User: The target is a bacterial cytotoxin: MRVARDPQFIREFTALPKTMQERATQKLALFLENPRHPSLRVKKMEGRGNVWEARITRDYRFTFEIIGDLCKLRRIGTHDILKRP
The starting antibody Fv, with heavy (HC) and light (LC) chains each numbered sequentially: VH: QVQLLQSGAELVRPGSSVKISCKASGYIFKFYVTHWVKQRPGQGLEWIGQIFPLKGSTHYNGNFRDKATLTADKSSSTAYMHLSSLTSEDSAVYFCARSALFADNLDYWGQGTLVTVSA VL: DIQMTQSPASLSVSVGETVTITCRASENIYDSLIWYQQKQGKSPQLLVYAADSLDDGVPSRFSGSGSGTQYSLKINSLQSEDFGSYYCQHGTLTTVTFGAGTKLEIK

A model of the two together, with the target as the first chain:
């Protein structure tokens, strides 16, 4: 699986609190190793084409898009990002 | 607390090689990217390359593709850089530094390792 | 590859002055720009990330700004501990590029 990131994802990641950056890094590394790991709670978002969400913590999520063998990271932040994933 | 501790200074002859270590502590080493940066005396910073230990993937500055080899030992949380065919142009301080995989800032740096190549 | 053009190469200034250092990217880098400070004989230290976000513990006299291809680091009311070298940086998942640096010296 190849990975790319939107510029918005980069900005949102670096704007997270540093403790949340650490936790997000661990979840993102787990996602690269096993995107189907149960703790990630990956699910496809209804009505949003090929956009998926994954869990970092109860309150924090990231979204991504699958395009063939490419995983494109889109958003990261609180659950509010799900309004515009 | 996050720390990167590098091996000590090296004095070596032209044509030889050297291996520099960077031991990480205070974080889960395999989940972060380790970068290597060269700084010649009185000069700027030059990125050499990076390693992501979880996947073993490496990426290099093209100027260093035939000079540097990056490896990592996840069990000891240690990154290594091997420099080959040393010349006086390789005399520099070499830093290791960390980034989160999807961030672009190098947030923690090692203390640097001085390599002096002298006939 | 993205080139970073940093200016000026050096500045000679006095304590209390305001300094602006610029960094120009060869293409849009979408605020993915970092500033480092390096004091003589020390490792670089993160100052600013995401173009305008100060790292923890960085004094408020430092500020970053810019967008697109043009970025600046500003130091208001320079202090004696601020002398040293400053570098901008941009990176992707597979590459990192530093500016050539700016040496900030006591006048």
């Amino acid at each position: 699986m190849r990975v790319a990131r939107d510029p918005q994802f980069i900005r949102e990641f670096t704007a997270l609190p540093k403790t949340m950056q650490e936790r997000a890094t661990q979840k993102l590394a787990l996602f690269l190793e096993n995107p189907r790991h149960p703790s990630l709670r990956v699910k496809k978002m209804e009505g949003r084409g090929n956009v998926w969400e994954a869990r970092i913590t109860r309150d924090y999520r990231f979204t991504f898009e699958i395009i063939g063998d490419l995983c494109k990271l889109r958003r990261i932040g609180t659950h509010d990002i799900l309004k515009r994933p | 607390q996050v720390q990167l501790l590098q091996s000590g200074a090296e004095l070596v002859r032209p044509g030889s090689s050297v291996k520099i270590s960077c031991k990480a502590s205070g974080y889960i080493f395999k989940f972060y990217v380790t970068h290597w940066v060269k700084q010649r005396p009185g000069q700027g910073l030059e990125w050499i390359g990076q390693i992501f230990p979880l996947k073993g993937s490496t990426h290099y500055n093209g100027n260093f593709r035939d000079k540097a080899t990056l490896t990592a030992d996840k069990s000891s949380s240690t990154a290594y850089m091997h420099l080959s065919s040393l010349t006086s142009e390789d005399s520099a301080v070499y830093f290791c530094a960390r980034s989160a995989l999807f961030a672009d800032n190098l947030d923690y740096w090692g203390q640097g390792t001085l390599v002096t190549v002298s006939a | 590859d993205i080139q970073m053009t940093q200016s000026p190469a050096s500045l000679s200034v006095s304590v209390g002055e305001t300094v602006t250092i610029t960094c120009r990217a060869s293409e849009n880098i979408y605020d993915s720009l970092i500033w480092y400070q390096q004091k003589q004989g020390k490792s670089p230290q993160l100052l600013v990330y995401a173009a305008d976000s100060l790292d923890d513990g960085v004094p408020s006299r430092f500020s970053g700004s810019g967008s697109g291809t043009q970025y600046s680091l500003k130091i208001n009311s320079l202090q004696s501990e601020d002398f040293g070298s400053y570098y901008c940086q941009h990176g992707t998942l597979t590459t990192v590029t530093f500016g050539a640096g700016t040496k900030l010296e006591i006048k």
None of these binders has been made or assayed; all structures and outcomes are computed.

The first trial is HC p.Ala103Thr, where alanine grazes target Arg5 and Phe13. What happens?

Expert: Predicted affinity holds about level. Threonine packs against target Ile10, apparently to little benefit, so the starting design stays.

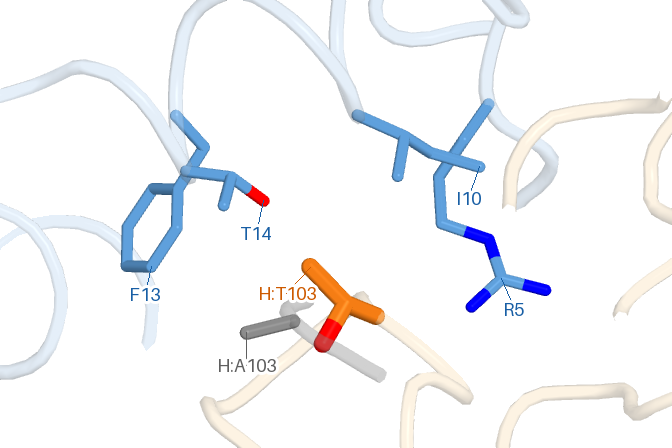
HC p.Ala103Thr near target Arg5, Ile10 and Phe13, with the old side chain gray, the new one orange and the target blue. Throughout, dashed lines are the polar contacts of just the one model drawn; the text counts only contacts that most of the models share.

User: What about LC p.Tyr30Asn? The tyrosine only brushes target Pro7.

Expert: It is expected to make little difference and is not kept. Asparagine brushes Pro7 too, suggesting the ring contributes little.

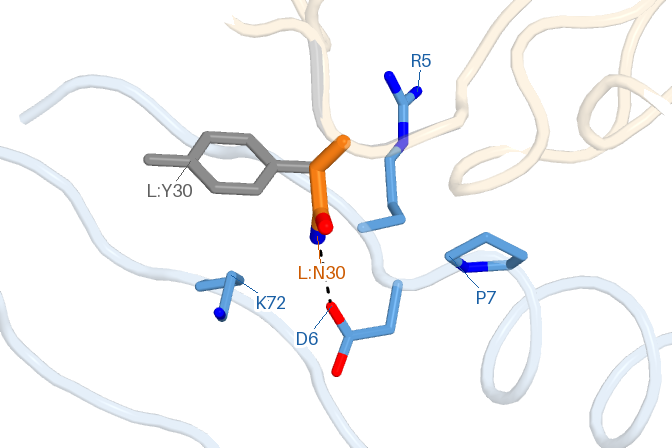
LC p.Tyr30Asn near target Pro7.

User: Next come HC p.Ala100Met, LC p.Ser53Lys and LC p.Leu93Phe. The alanine rests on target Phe13, the leucine on Val3, and the serine has no steady contact.

Expert: Predicted affinity rises, making this the best design so far. HC Met100 spans target Phe13, Gln21, Glu22 and Thr25, while the new LC residues touch only lightly. Methionine's long, flexible chain plausibly fills space that alanine leaves empty, though its effect is not isolated.

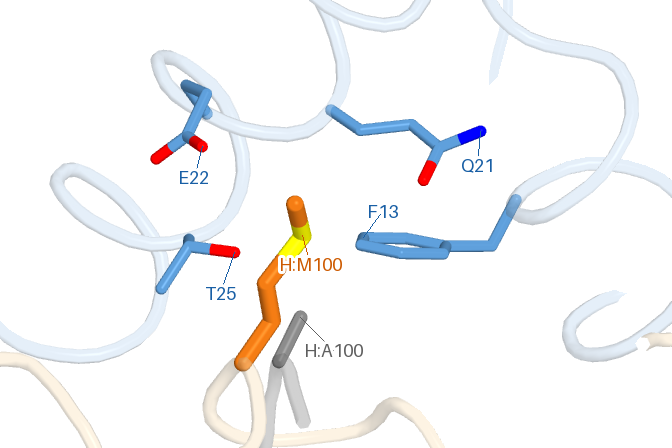
HC p.Ala100Met with target Phe13, Gln21, Glu22 and Thr25.

User: And HC p.Ile28Leu with p.Phe31Leu? The isoleucine skims target Gln26; the phenylalanine lies against Gln26 and Ala29.

Expert: The pair is expected to hurt badly and is dropped. HC Leu28 makes no steady contact, and HC Leu31 barely reaches target Thr25. The binder shifts and HC Tyr32 loses its hold on target Glu22 and Thr25, which may explain the drop.

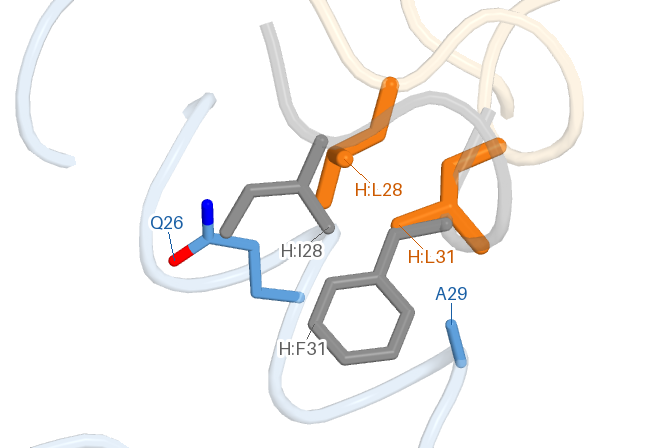
HC p.Phe31Leu and p.Ile28Leu beside target Gln26 and Ala29.

User: How about HC p.Ile28Thr, p.Lys55Ser and p.Ser57Arg? The isoleucine skims target Gln26, the lysine packs against Leu32 and hydrogen-bonds to its backbone, and the serine has no steady partner.

Expert: Predicted affinity falls, so none is kept. HC Thr28 hydrogen-bonds to target Glu22 and HC Arg57 forms a salt bridge with Glu33, but the binder moves. These gains probably fail to offset lost contacts with target Glu22, Ala29 and Leu32.

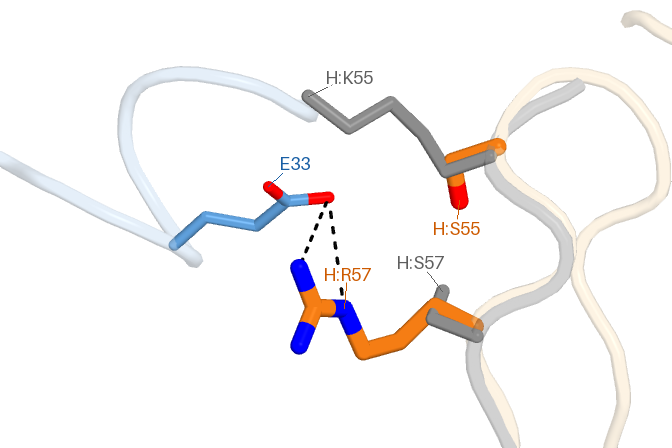
HC p.Lys55Ser and p.Ser57Arg near target Glu33.

User: Take HC p.Phe31Asp, HC p.Asp104Ser and LC p.Asp55Glu. The ring covers target Gln26 and Ala29, and the aspartates pair with Arg5 and Lys18, respectively.

Expert: Predicted affinity falls steeply, and the set is discarded. No reliable binding arrangement emerges. Disturbing a packing contact and two salt bridges together may be too much.

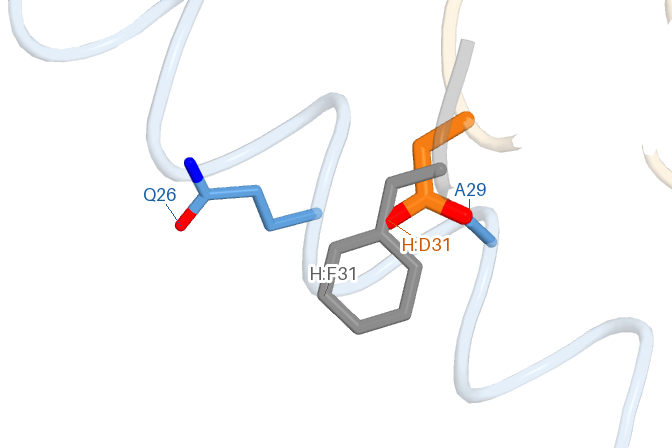
HC p.Phe31Asp beside target Gln26 and Ala29.

User: What of HC p.Ile28Pro, p.Phe31Asp and p.Phe102Pro? The first two sit by target Gln26. HC Phe102 contacts target Val3, Arg5, Leu28, Leu32 and Leu73, and its backbone hydrogen-bonds to Arg5.

Expert: These are expected to hurt severely and are rejected. The binder cannot be placed with confidence. Proline restricts the backbone and lacks an amide hydrogen, so it may distort these loops.

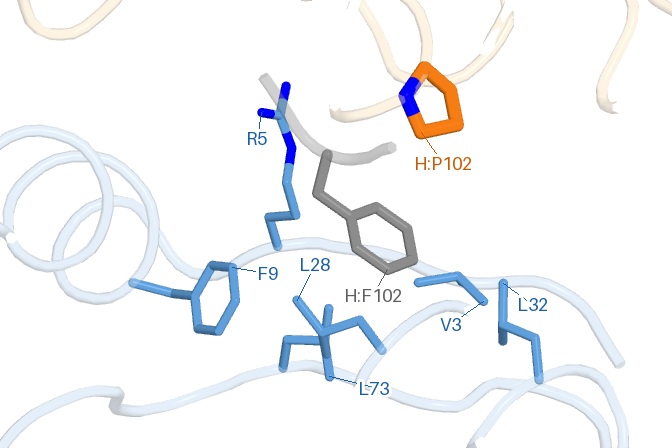
HC p.Phe102Pro with target Val3, Arg5, Leu28, Leu32 and Leu73.

User: Now HC p.Phe52Tyr with p.Ala103Thr? The phenylalanine rests on target Ala29, and the alanine grazes Arg5 and Phe13.

Expert: Together they are expected to help, and both carry forward. HC Thr103 packs against target Phe13, HC Tyr52 lightly touches Ala29 and Leu32, and HC Lys30 gains a salt bridge with Glu33. Threonine alone changed little earlier, so the gain may need the tyrosine or the intervening substitutions.

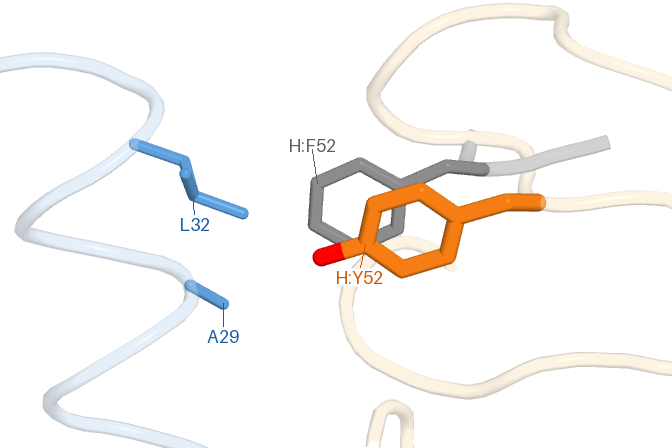
HC p.Phe52Tyr near target Ala29 and Leu32.

User: HC p.Ile28Thr, p.Thr34Met and p.Ser57Arg all replace residues now without steady target contact. How do they fare?

Expert: Predicted affinity falls sharply, so they are set aside. No dependable complex is modelled, and lost side-chain contacts cannot explain it. A bulkier residue at HC 34, usually an inward-facing position, might disturb the loop.

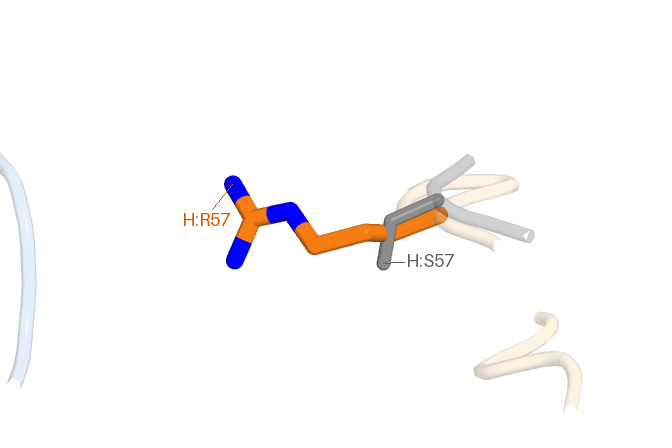
HC p.Ser57Arg, with no target residue close enough to draw.

User: What about HC p.Phe102Leu alone? The ring now nestles among target Arg5, Phe9, Ile10, Leu28 and Leu73.

Expert: It is expected to hurt greatly, and phenylalanine stays. Leucine contacts target Phe9, Phe13, Ala24 and Leu28, but the salt bridges from HC Lys30 to target Glu33 and HC Arg98 to Glu22 disappear. Its branched shape may seat the loop differently at their expense.

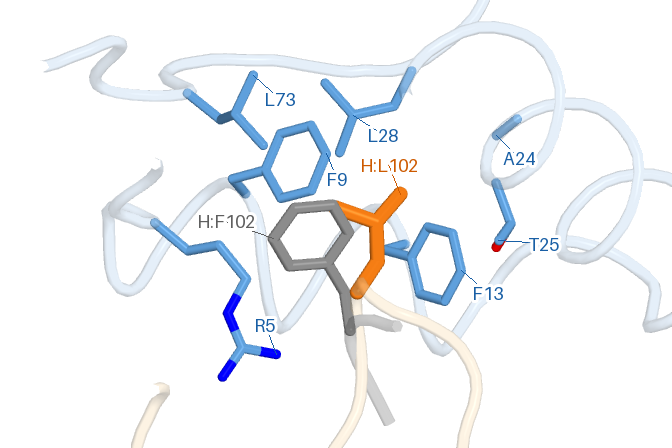
HC p.Phe102Leu among target Phe9, Phe13, Ala24 and Leu28.

User: And HC p.Ile28Thr, HC p.Phe102Ala and LC p.Tyr30Asp? Only the phenylalanine has steady contacts, in that same pocket.

Expert: Predicted affinity rises, and this becomes the best design so far. HC Ala102 touches target Phe13, and the backbone of HC Leu101 now hydrogen-bonds to Arg5. The other two new residues make no steady contact. Alanine may let the loop settle where leucine cannot, but the credit belongs to the set.

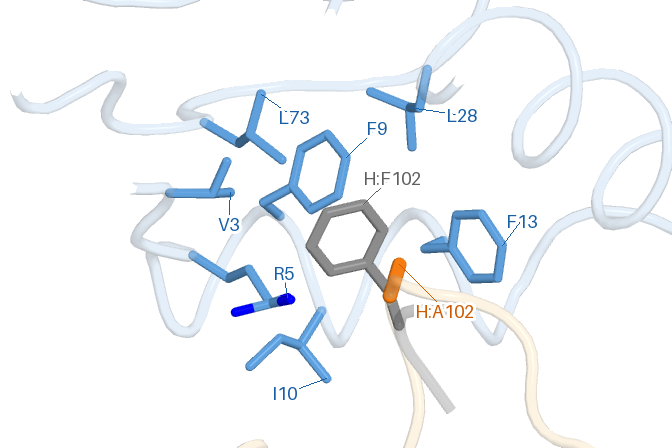
HC p.Phe102Ala with target Arg5, Phe9, Phe13 and Leu28.

User: Consider HC p.Phe31Asp, p.Tyr32Phe and p.Lys55Ser. The phenylalanine covers target Gln26 and Ala29, the tyrosine hydrogen-bonds to Glu22 and packs against Thr25, and the lysine holds Leu32.

Expert: Predicted affinity barely moves, and nothing is adopted. HC Asp31 still meets target Ala29 and HC Phe32 keeps Thr25, but both side-chain hydrogen bonds go. They seem dispensable here, though the contacts do not explain why.

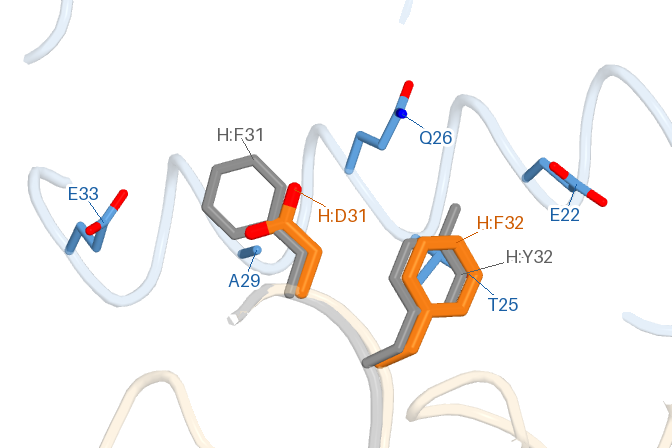
HC p.Phe31Asp and p.Tyr32Phe near target Glu22, Thr25 and Ala29.

User: What of HC p.Phe31Tyr, HC p.Tyr52Phe and LC p.Phe93Leu? In order, the old residues touch target Gln26 and Ala29, Leu32, and Arg5 and Ile10.

Expert: They are expected to neither help nor hurt much, and are not kept. HC Tyr31 adds a hydrogen bond to target Glu33, HC Phe52 retains Leu32, and LC Leu93 loses Ile10. Small gains and losses may cancel.

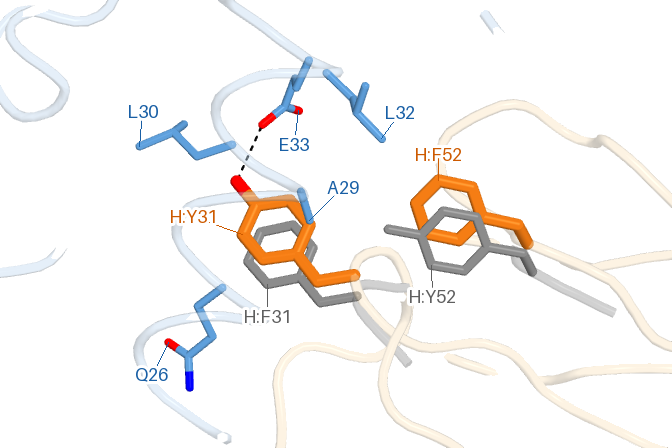
HC p.Phe31Tyr and p.Tyr52Phe near target Ala29, Leu32 and Glu33.

User: Next are HC p.Phe31Gly, p.Tyr32Phe and p.Leu101Val. The rings lie along target Glu22, Thr25, Gln26 and Ala29, and the leucine's backbone bonds to Arg5.

Expert: Predicted affinity falls a long way, so the best design so far stands. HC Val101 keeps the backbone bond, but HC Gly31 barely touches the target. Since HC Phe32 was tolerated earlier, glycine's missing side chain or valine's branching near the backbone is the likelier cause.

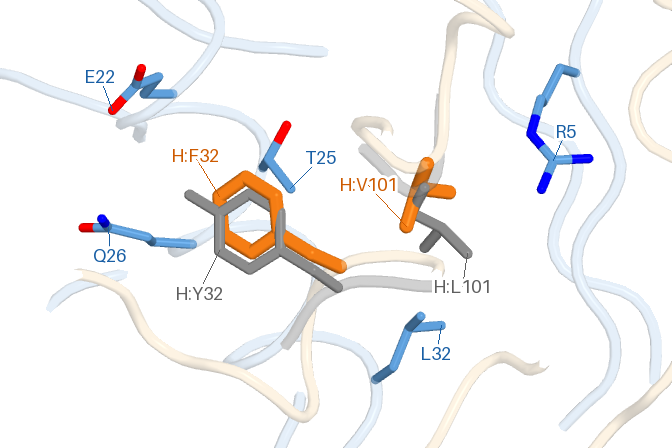
HC p.Tyr32Phe and p.Leu101Val with target Arg5, Glu22 and Thr25.

User: How about HC p.Val33Tyr? The valine has no steady target contact.

Expert: This substitution is expected to help and carries forward. Tyrosine hydrogen-bonds to target Arg5, and LC Tyr49 gains a hydrogen bond to Gln21. The longer side chain probably brings a polar group across a gap that valine cannot span.

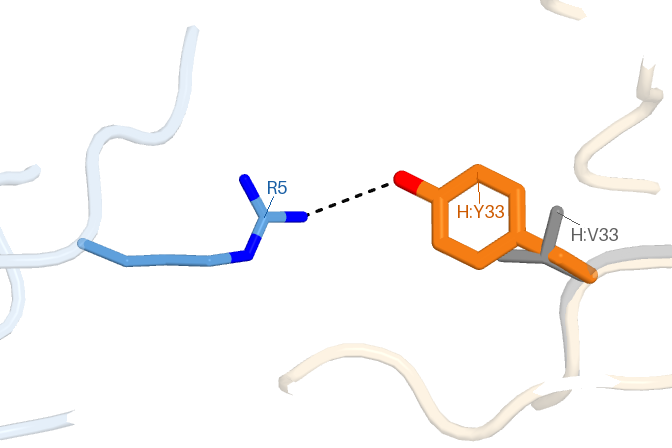
HC p.Val33Tyr with target Arg5.

User: And HC p.Tyr33His, HC p.Leu101Gly and LC p.Asp55Ser? The tyrosine and the leucine's backbone bond to target Arg5, while the aspartate pairs with Lys18.

Expert: Predicted affinity falls heavily, and all are rejected. The binder's placement becomes uncertain. Histidine may be too short, glycine may loosen the loop, and serine removes a complementary charge; their effects cannot be separated.

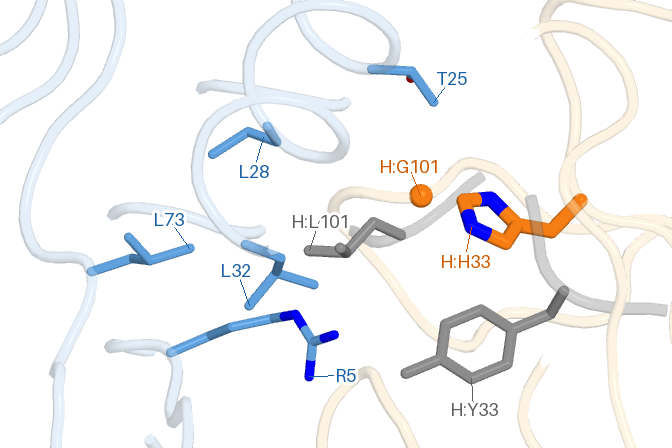
HC p.Leu101Gly and p.Tyr33His near target Arg5 and Leu28.

User: What about HC p.Tyr32Leu, p.Tyr52Arg and p.Leu54Tyr? In order, the old residues hold target Glu22 and Thr25, brush Ala29 and Leu32, and pack against Ala29 and Glu33.

Expert: They are expected to hurt considerably and are dropped. No trustworthy pose results, perhaps because the reshaped side chains no longer fit this helical face.

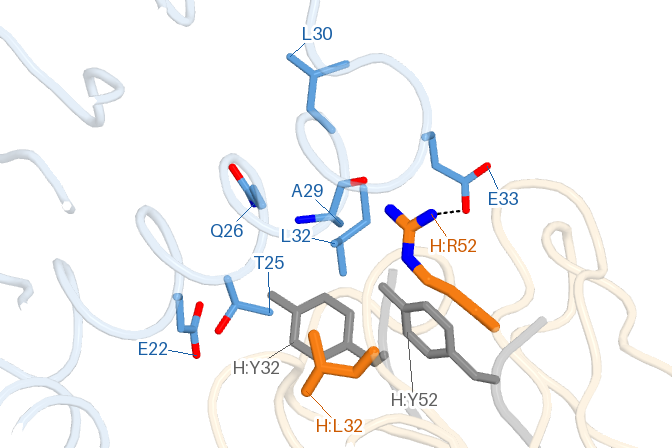
HC p.Tyr52Arg and p.Tyr32Leu along target Glu22, Thr25, Ala29 and Leu32.

User: Which design is best overall, and what does this target want?

Expert: It is the one completed by HC p.Val33Tyr, with predicted affinity far above the start: VH: QVQLLQSGAELVRPGSSVKISCKASGYTFKFYYTHWVKQRPGQGLEWIGQIYPLKGSTHYNGNFRDKATLTADKSSSTAYMHLSSLTSEDSAVYFCARSMLATDNLDYWGQGTLVTVSA VL: DIQMTQSPASLSVSVGETVTITCRASENIDDSLIWYQQKQGKSPQLLVYAADKLDDGVPSRFSGSGSGTQYSLKINSLQSEDFGSYYCQHGTFTTVTFGAGTKLEIK

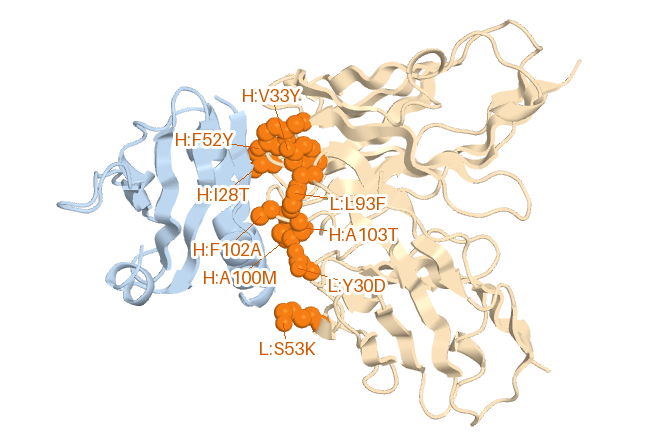
The final complex, with the target pale blue, the binder pale orange and side chains that differ from the start as orange spheres.

The predictions favor a long, flexible methionine at HC 100 across target Phe13 and its neighbors, with small Ala102 and Thr103 beside it. Target Arg5 takes hydrogen bonds from HC Tyr33, the only gain traced to a single substitution, and from the HC Leu101 backbone, while LC Phe93 packs against it.

Along the target helix from Glu22 to Glu33, they favor an aromatic ring at HC 32 and nonpolar packing from HC Phe31 and Leu54, although position 31 can accept tyrosine or, in one combination, aspartate. The best design also pairs opposite charges: HC Lys30 with target Glu33, HC Arg98 with Glu22, and LC Asp55 with Lys18.

They disfavor leucine at HC 102 and, on evidence from combined substitutions only, proline or glycine in the contact loops, arginine at HC 57 and replacing LC Asp55. Avoid chasing new contacts that shift the binder off its existing ones.